# A nanobody interface with a molybdopterin synthase subunit

Our target was the molybdopterin synthase sulfur carrier subunit from Archaea.

Target sequence: MKVRVLLFATFREVAGTSSLDVELPSGVTVIDVLERLTEIFGEGFKRLLFKEGGKLGDYVRIAVNKSYLRIPEELRRTVCDGDEIAIFPPASGG

Starting nanobody, numbered sequentially along the chain: EVQLVESGGGVVQPGGSLRLSCVASRIPVSLLSIAWYRQTPGNQRDWLATISRKGREYYADSVKGRFTVSRDNAKNTVYLQMNSLRPEDTALYYCRDEARQYWGQGTLVTVSS

This is the structural model for those sequences.
Amino acid sequence: MKVRVLLFATFREVAGTSSLDVELPSGVTVIDVLERLTEIFGEGFKRLLFKEGGKLGDYVRIAVNKSYLRIPEELRRTVCDGDEIAIFPPASGG
Amino acid sequence: EVQLVESGGGVVQPGGSLRLSCVASRIPVSLLSIAWYRQTPGNQRDWLATISRKGREYYADSVKGRFTVSRDNAKNTVYLQMNSLRPEDTALYYCRDEARQYWGQGTLVTVSS
């Protein structure tokens, strides 16, 4: 299954790309996609996305198909083939 | 910058096995998330399997149980072990660092029948 990921601001800068397609098994959730991104881009990216204790960083925003998720509840939402996931850092984060 | 070179393709009979190699240079393969794809003429590339930098393995449903991805850090190589090969597995096979968007030359696998 393929998911398109859009990366903004500091996520884009650390990743070195504004977008990528991620291949995943069917039945995965939004949080699984986020964890895959840390495996793809490494520890610098992981530290921007997750704070200590494995929780998503404060004020990180995620949209699926242009609709913002309610966090943390909707991080367990199943993704579908062709979904677009956009990741925004906190407004003042760098 | 990392370079990945595919090899190990060849001609094999149906039911046979083949092991493909993806050799990395300049960067330890343990720092890469490597995916295998294949392509037949006139079609888009199909994802097959991934081994993450943490060693987690992911498989497309179409190859689960027949293909196995693995990594040898000492040889800086990722492998795709392909078993129970079928004529429809005939394709050009690629490995790719998931953080990069370029494609190499690939290695040709022909399952003859």

All the structures and binding effects here were computed, not measured.

## CDR1 and CDR2 at the target's helix

We began in the binder's CDR2, where Arg53→Tyr decreased the predicted affinity. Arginine had hydrogen-bonded to the target backbone at Glu39 and Ile40. Tyrosine packed against Glu39 and Gly42 and bonded to Glu43, which apparently did not repay the lost backbone bonds. We kept the parent sequence.

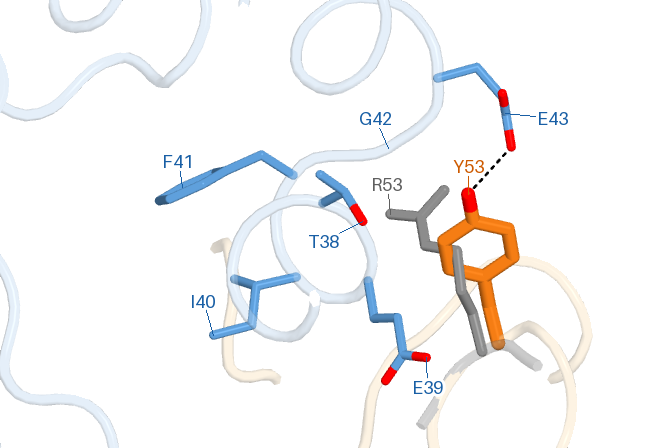
Arg53→Tyr beside target residues Thr38 to Glu43, with the old side chain gray, the new one orange and the target blue. Dashes in these pictures mark polar contacts in a single prediction; only those that persist from model to model count as bonds in the text.

Nearby, the Arg56→Lys variant came out about even in predicted affinity. Both side chains formed a salt bridge with the target's Glu39, so either positive group seemed to serve. Arginine stayed.

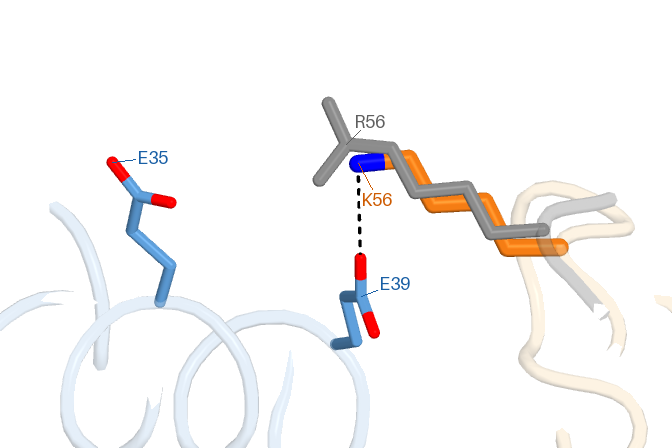
Arg56→Lys with target residues Glu35 and Glu39.

Over in CDR1, it seemed that Ser33→Gln left predicted affinity far lower. Serine had only grazed the target's Arg36, Glu39 and Ile40, yet with glutamine the complex could not be modelled with confidence. Perhaps there was no room for a longer side chain.

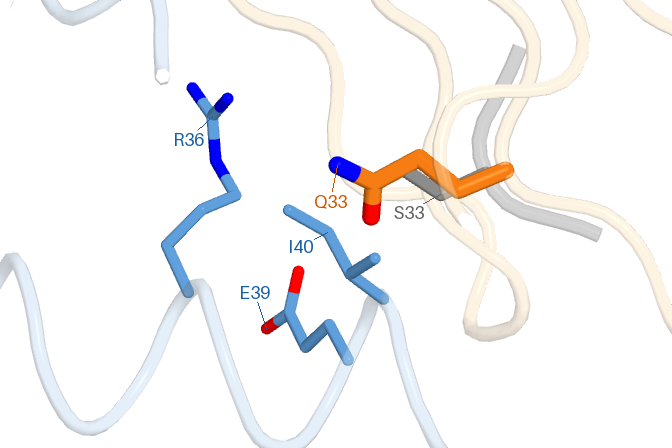
Ser33→Gln with target residues Arg36, Glu39 and Ile40.

Back in CDR2, Ser52→His sharply decreased the predicted affinity. Serine had rested against the target's Glu39, and the histidine variant found no reliable binding arrangement. A ring may have been too bulky so close to the helix.

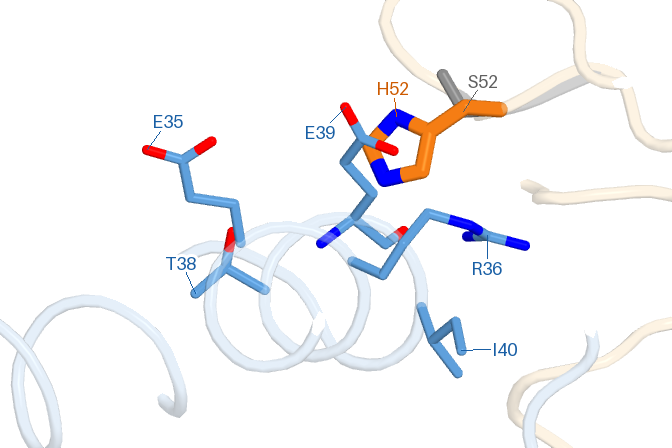
Ser52→His, laid onto the parent's pose, with target residues Glu35, Arg36, Thr38, Glu39 and Ile40.

The Ser33→Lys variant brought a large predicted loss, again without a trustworthy structure. You might expect lysine to suit the target's Glu39, but serine also lay near the positive Arg36. Since neutral glutamine had fared badly too, size was the simpler explanation.

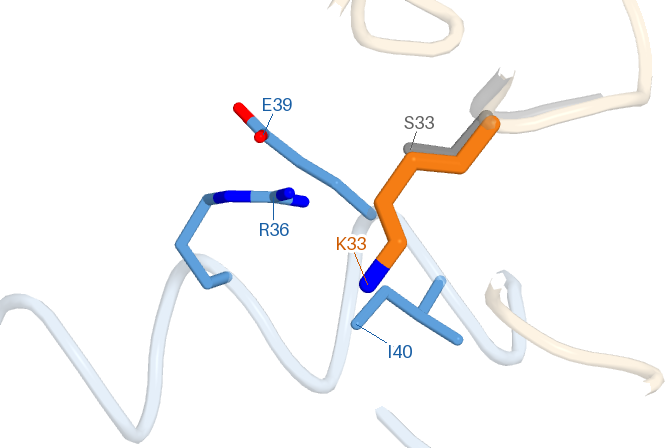
Ser33→Lys, laid onto the parent's pose, with target residues Arg36, Glu39 and Ile40.

## Along CDR2

The mutation Thr50→Ser appeared to leave predicted affinity higher. Threonine had hardly reached the target's Arg36, whereas serine hydrogen-bonded to it. In CDR3, the binder's Ala99 also gained packing on the target's Ile40, and its Gln101 on Leu20. Removing a methyl group may have freed the hydroxyl and let the surfaces settle together. This became the parent sequence.

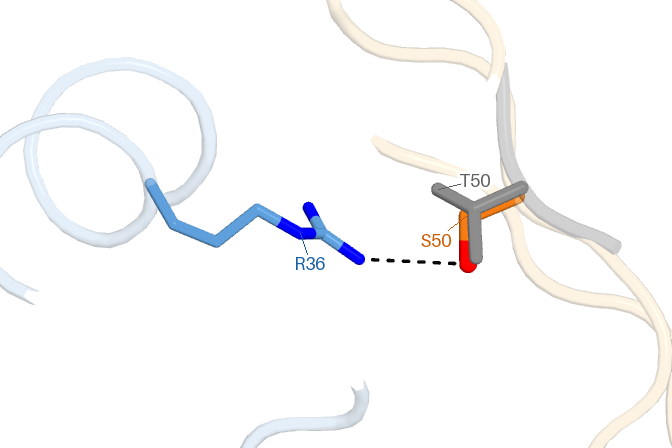
Thr50→Ser with target residue Arg36.

With Ser50 in place we revisited Arg53→Tyr, and it increased the predicted affinity. In this parent, arginine had bonded to the target backbone at Ile40 and Phe41 and leaned on Gly42. Tyrosine packed on Glu39 and Gly42 and hydrogen-bonded to Glu43, now including its backbone.

The neighbours shifted too. The binder's Ser52 gained a hydrogen bond to the target's Glu39, while its Arg56 traded a salt bridge for packing there. The binder's Tyr58 lost its contacts with the target's Glu39 and Pro25. So one mutation had gone both ways, presumably because Ser50 changed how the loop sat. We carried Tyr53 forward.

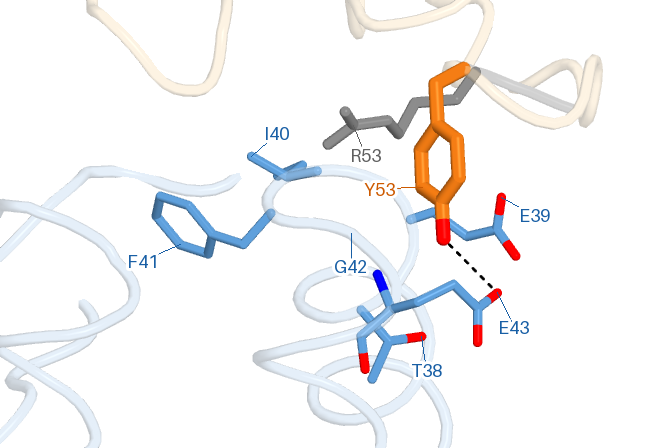
Arg53→Tyr in the Ser50 background, with target residues Thr38 to Glu43.

Next door, the Lys54→Ser variant gave a predicted gain. Lysine had formed a salt bridge with the target's Glu43, but close to the like charge of Lys46. Serine hydrogen-bonded to Glu39 instead, although the binder's Tyr53 lost its backbone bond to the target's Glu43. Reaching Glu39 may have helped, possibly along with relief from repulsion. Ser54 joined the parent sequence.

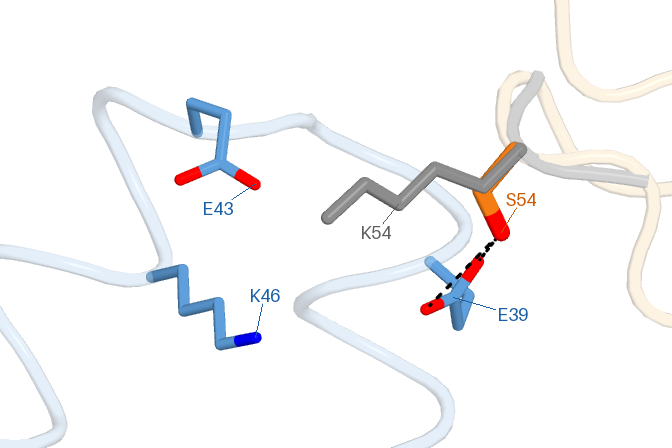
Lys54→Ser with target residues Glu39, Glu43 and Lys46.

It seemed that Ser52→Asn left predicted affinity much lower. Asparagine kept serine's packing and hydrogen bond with the target's Glu39, and even added a bond to Arg36. But the binder's Tyr53 lost its bond to the target's Glu43. As with histidine, extra bulk may have disturbed the loop's fit, so serine stayed.

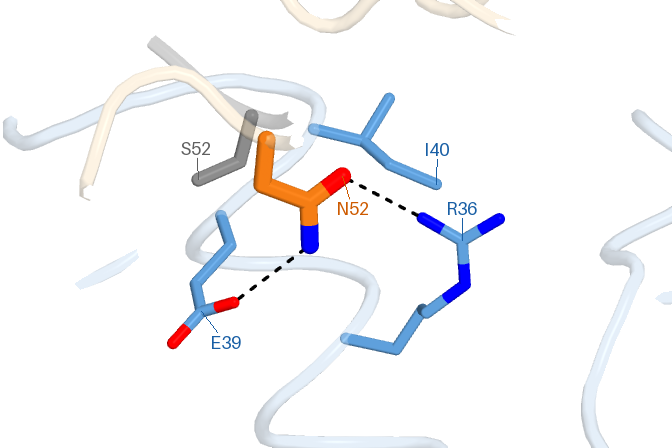
Ser52→Asn with target residues Arg36, Glu39 and Ile40.

Farther along the binder, Tyr58→Trp did not appreciably alter the predicted affinity. Tyrosine had packed on the target's Arg36, and the larger ring reached Pro25 and Glu39 as well. Notice that touching more of the target brought no evident benefit. We kept tyrosine.

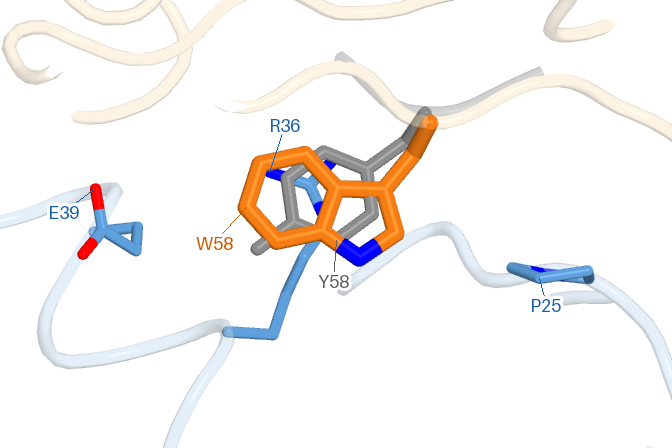
Tyr58→Trp with target residues Pro25, Arg36 and Glu39.

The Tyr59→Phe variant roughly matched the parent sequence in predicted affinity and was not adopted. Either ring only brushed the target's Pro25, so the hydroxyl probably had little to do at the interface.

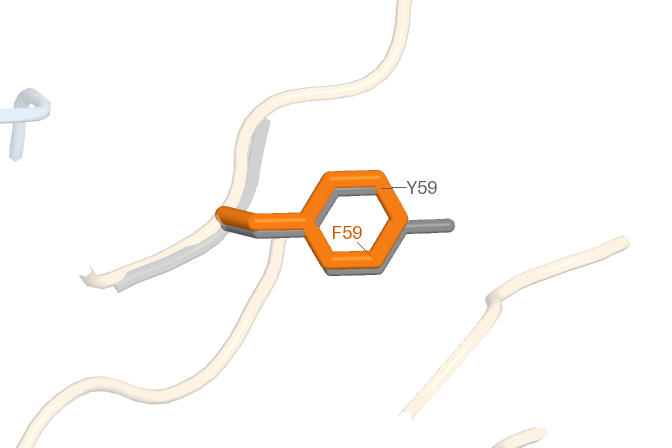
Tyr59→Phe, with no target residue close enough to be drawn.

## CDR3 and the neighbouring loops

In CDR1, Ser33→Asp appeared to leave predicted affinity far lower. By now serine packed on the target's Ile40, and aspartate yielded no dependable model. A negative charge might have paired with the target's Arg36, but it would also have sat near Glu39 and brought extra bulk against a hydrophobic side chain.

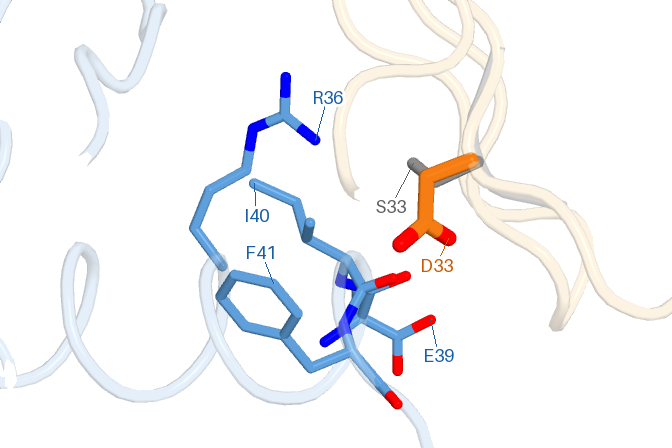
Ser33→Asp, laid onto the parent's pose, with target residues Arg36, Glu39, Ile40 and Phe41.

In the binder's CDR3, Ala99→Ile greatly decreased the predicted affinity. Both residues packed on the target's Ile40 and Phe41, but the other loops shifted. The binder's Ser33 exchanged packing on the target's Ile40 for a bond to the Glu39 backbone. The binder's Tyr53 swapped its bond to the target's Glu43 for one to the Thr38 backbone. Isoleucine suited this greasy patch chemically, but its branched bulk probably pushed the partners out of register.

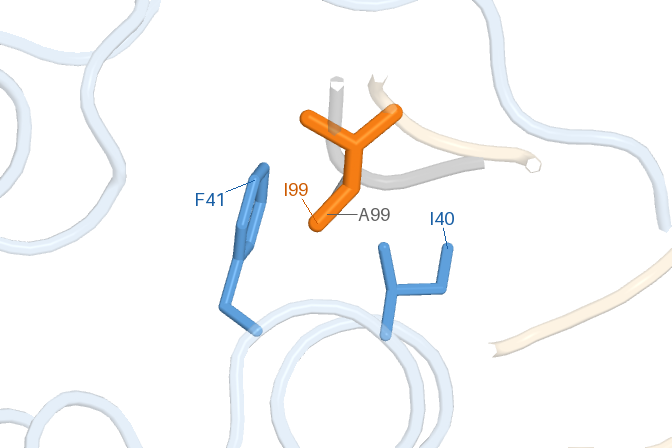
Ala99→Ile with target residues Ile40 and Phe41.

The Tyr59→Ile variant finished about level in predicted affinity. Like tyrosine, isoleucine only skimmed the target's Pro25, and a new bond from the binder's Asp61 to the target's Ser26 backbone made no clear difference. Position 59 evidently did not need a ring, though we retained it.

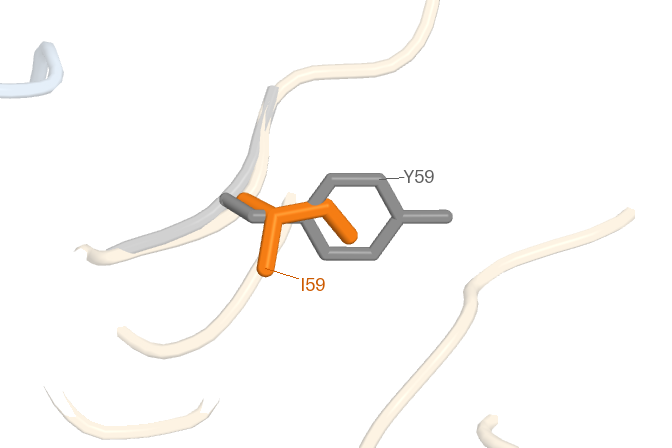
Tyr59→Ile, with no target residue near enough to be drawn.

It seemed that Glu98→Trp, in CDR3, left predicted affinity much lower. Glutamate had formed a salt bridge with the target's Arg36 while packing on Ile40. Tryptophan gave no convincing complex, plausibly because it removed the charge and added a large ring at once.

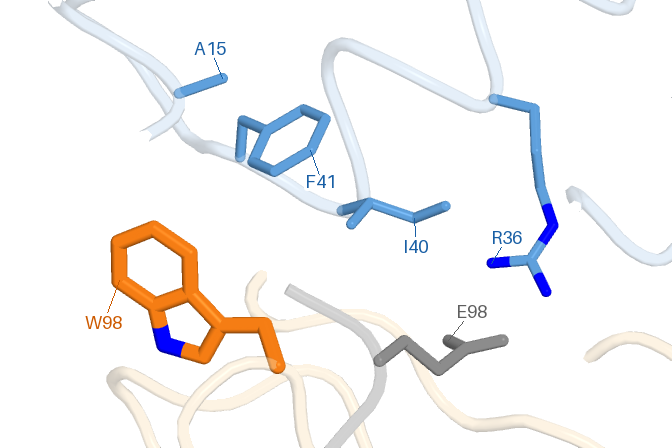
Glu98→Trp, laid onto the parent's pose, with target residues Ala15, Arg36, Ile40 and Phe41.

In CDR2, Ser54→Arg made little difference to the predicted affinity. Arginine replaced serine's hydrogen bond with salt bridges to the target's Glu39 and Glu43, while coming close to Lys46. So positive charge alone could not explain the earlier result for lysine. Serine and arginine both reached Glu39 and lysine had not, which may have been what mattered. Serine stayed.

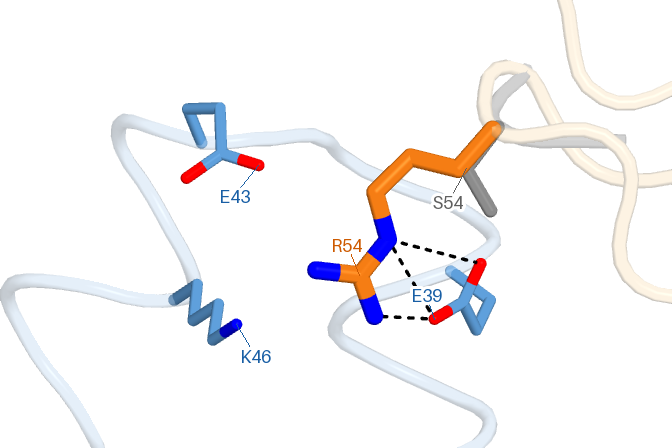
Ser54→Arg with target residues Glu39, Glu43 and Lys46.

The Ser33→Leu variant showed a large predicted loss. Leucine might have suited the target's Ile40, where serine packed, but no credible bound structure emerged. Neutral polar, positive, negative and hydrophobic replacements had now all fared alike. Each was larger than serine, which pointed to a shortage of space.

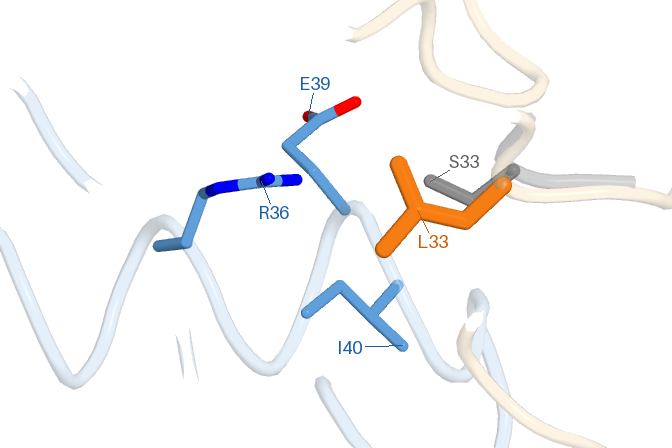
Ser33→Leu, laid onto the parent's pose, with target residues Arg36, Glu39 and Ile40.

The conservative Glu98→Asp appeared to leave predicted affinity lower. Aspartate kept the salt bridge with the target's Arg36 and the packing on Ile40. However, Arg36 now hydrogen-bonded to the binder's Ser33 instead of Ser50, and the binder's Tyr58 picked up the target's Leu24. The shorter acid may have drawn Arg36 into a less favorable position, so we kept glutamate.

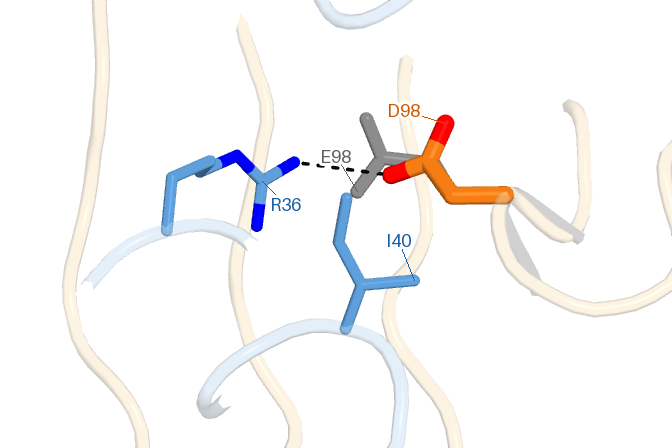
Glu98→Asp with target residues Arg36 and Ile40.

In the binder's CDR2, Arg56→Trp steeply decreased the predicted affinity, leaving the docking uncertain. In this parent arginine only packed on the target's Glu39, so there was no salt bridge to lose. Since lysine had been tolerated earlier, a flexible, positive side chain probably suited this acidic spot better than a rigid ring.

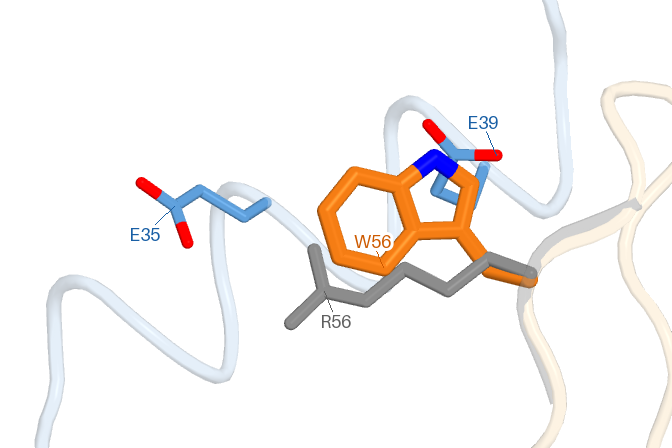
Arg56→Trp, laid onto the parent's pose, with target residues Glu35 and Glu39.

## The interface as a whole

The best design carried Thr50→Ser, Arg53→Tyr and Lys54→Ser. Its predicted affinity was far above that of the starting nanobody, and its interface was modelled with confidence.

Final sequence: EVQLVESGGGVVQPGGSLRLSCVASRIPVSLLSIAWYRQTPGNQRDWLASISYSGREYYADSVKGRFTVSRDNAKNTVYLQMNSLRPEDTALYYCRDEARQYWGQGTLVTVSS

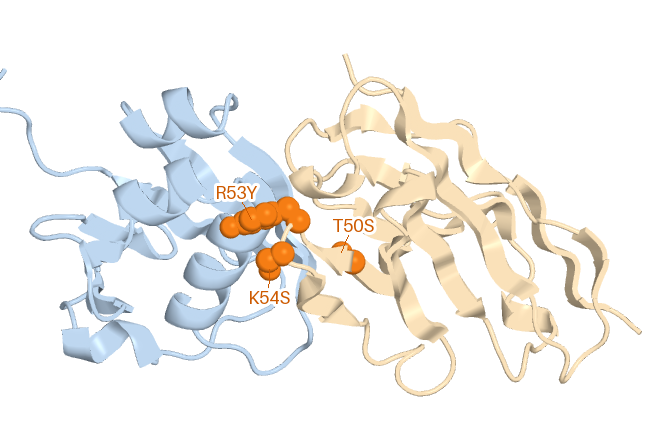
The whole final complex, with the target pale blue, the binder pale orange and the side chains that differ from the start as orange spheres.

So what did this target want? The predictions favored a close fit to the helix carrying its Arg36, Glu39, Ile40, Phe41 and Glu43. The target's Arg36 was best met by a full-length glutamate at binder position 98 and a serine at 50, with an aromatic ring at 58. Its Glu39 took hydrogen bonds from the binder's serines at 52 and 54, though arginine did about as well at 54, and binder position 56 favored a flexible, positive side chain. The binder's Tyr53 reached the target's Gly42 and Glu43, but was favored only once Ser50 was present. The target's Ile40 and Phe41 suited small partners, the binder's Ser33 on the former and Ala99 on both.

Around that core, the binder's framework residues Tyr37 and Trp47 packed on the target's Glu23, with Trp47 also covering Leu24. The binder's Asp61 bonded to the target's Ser26, and its Gln101 met Thr17, Ser19 and Leu20. None of those binder positions was varied, while position 59 tolerated both replacements tried.

Above all, the predictions argued against enlarging binder positions 33, 52 or 99, shortening or removing the acid at 98, or placing a bulky ring at 56. They favored small side chains where the loops met the helix most closely, even when a larger one offered an extra contact.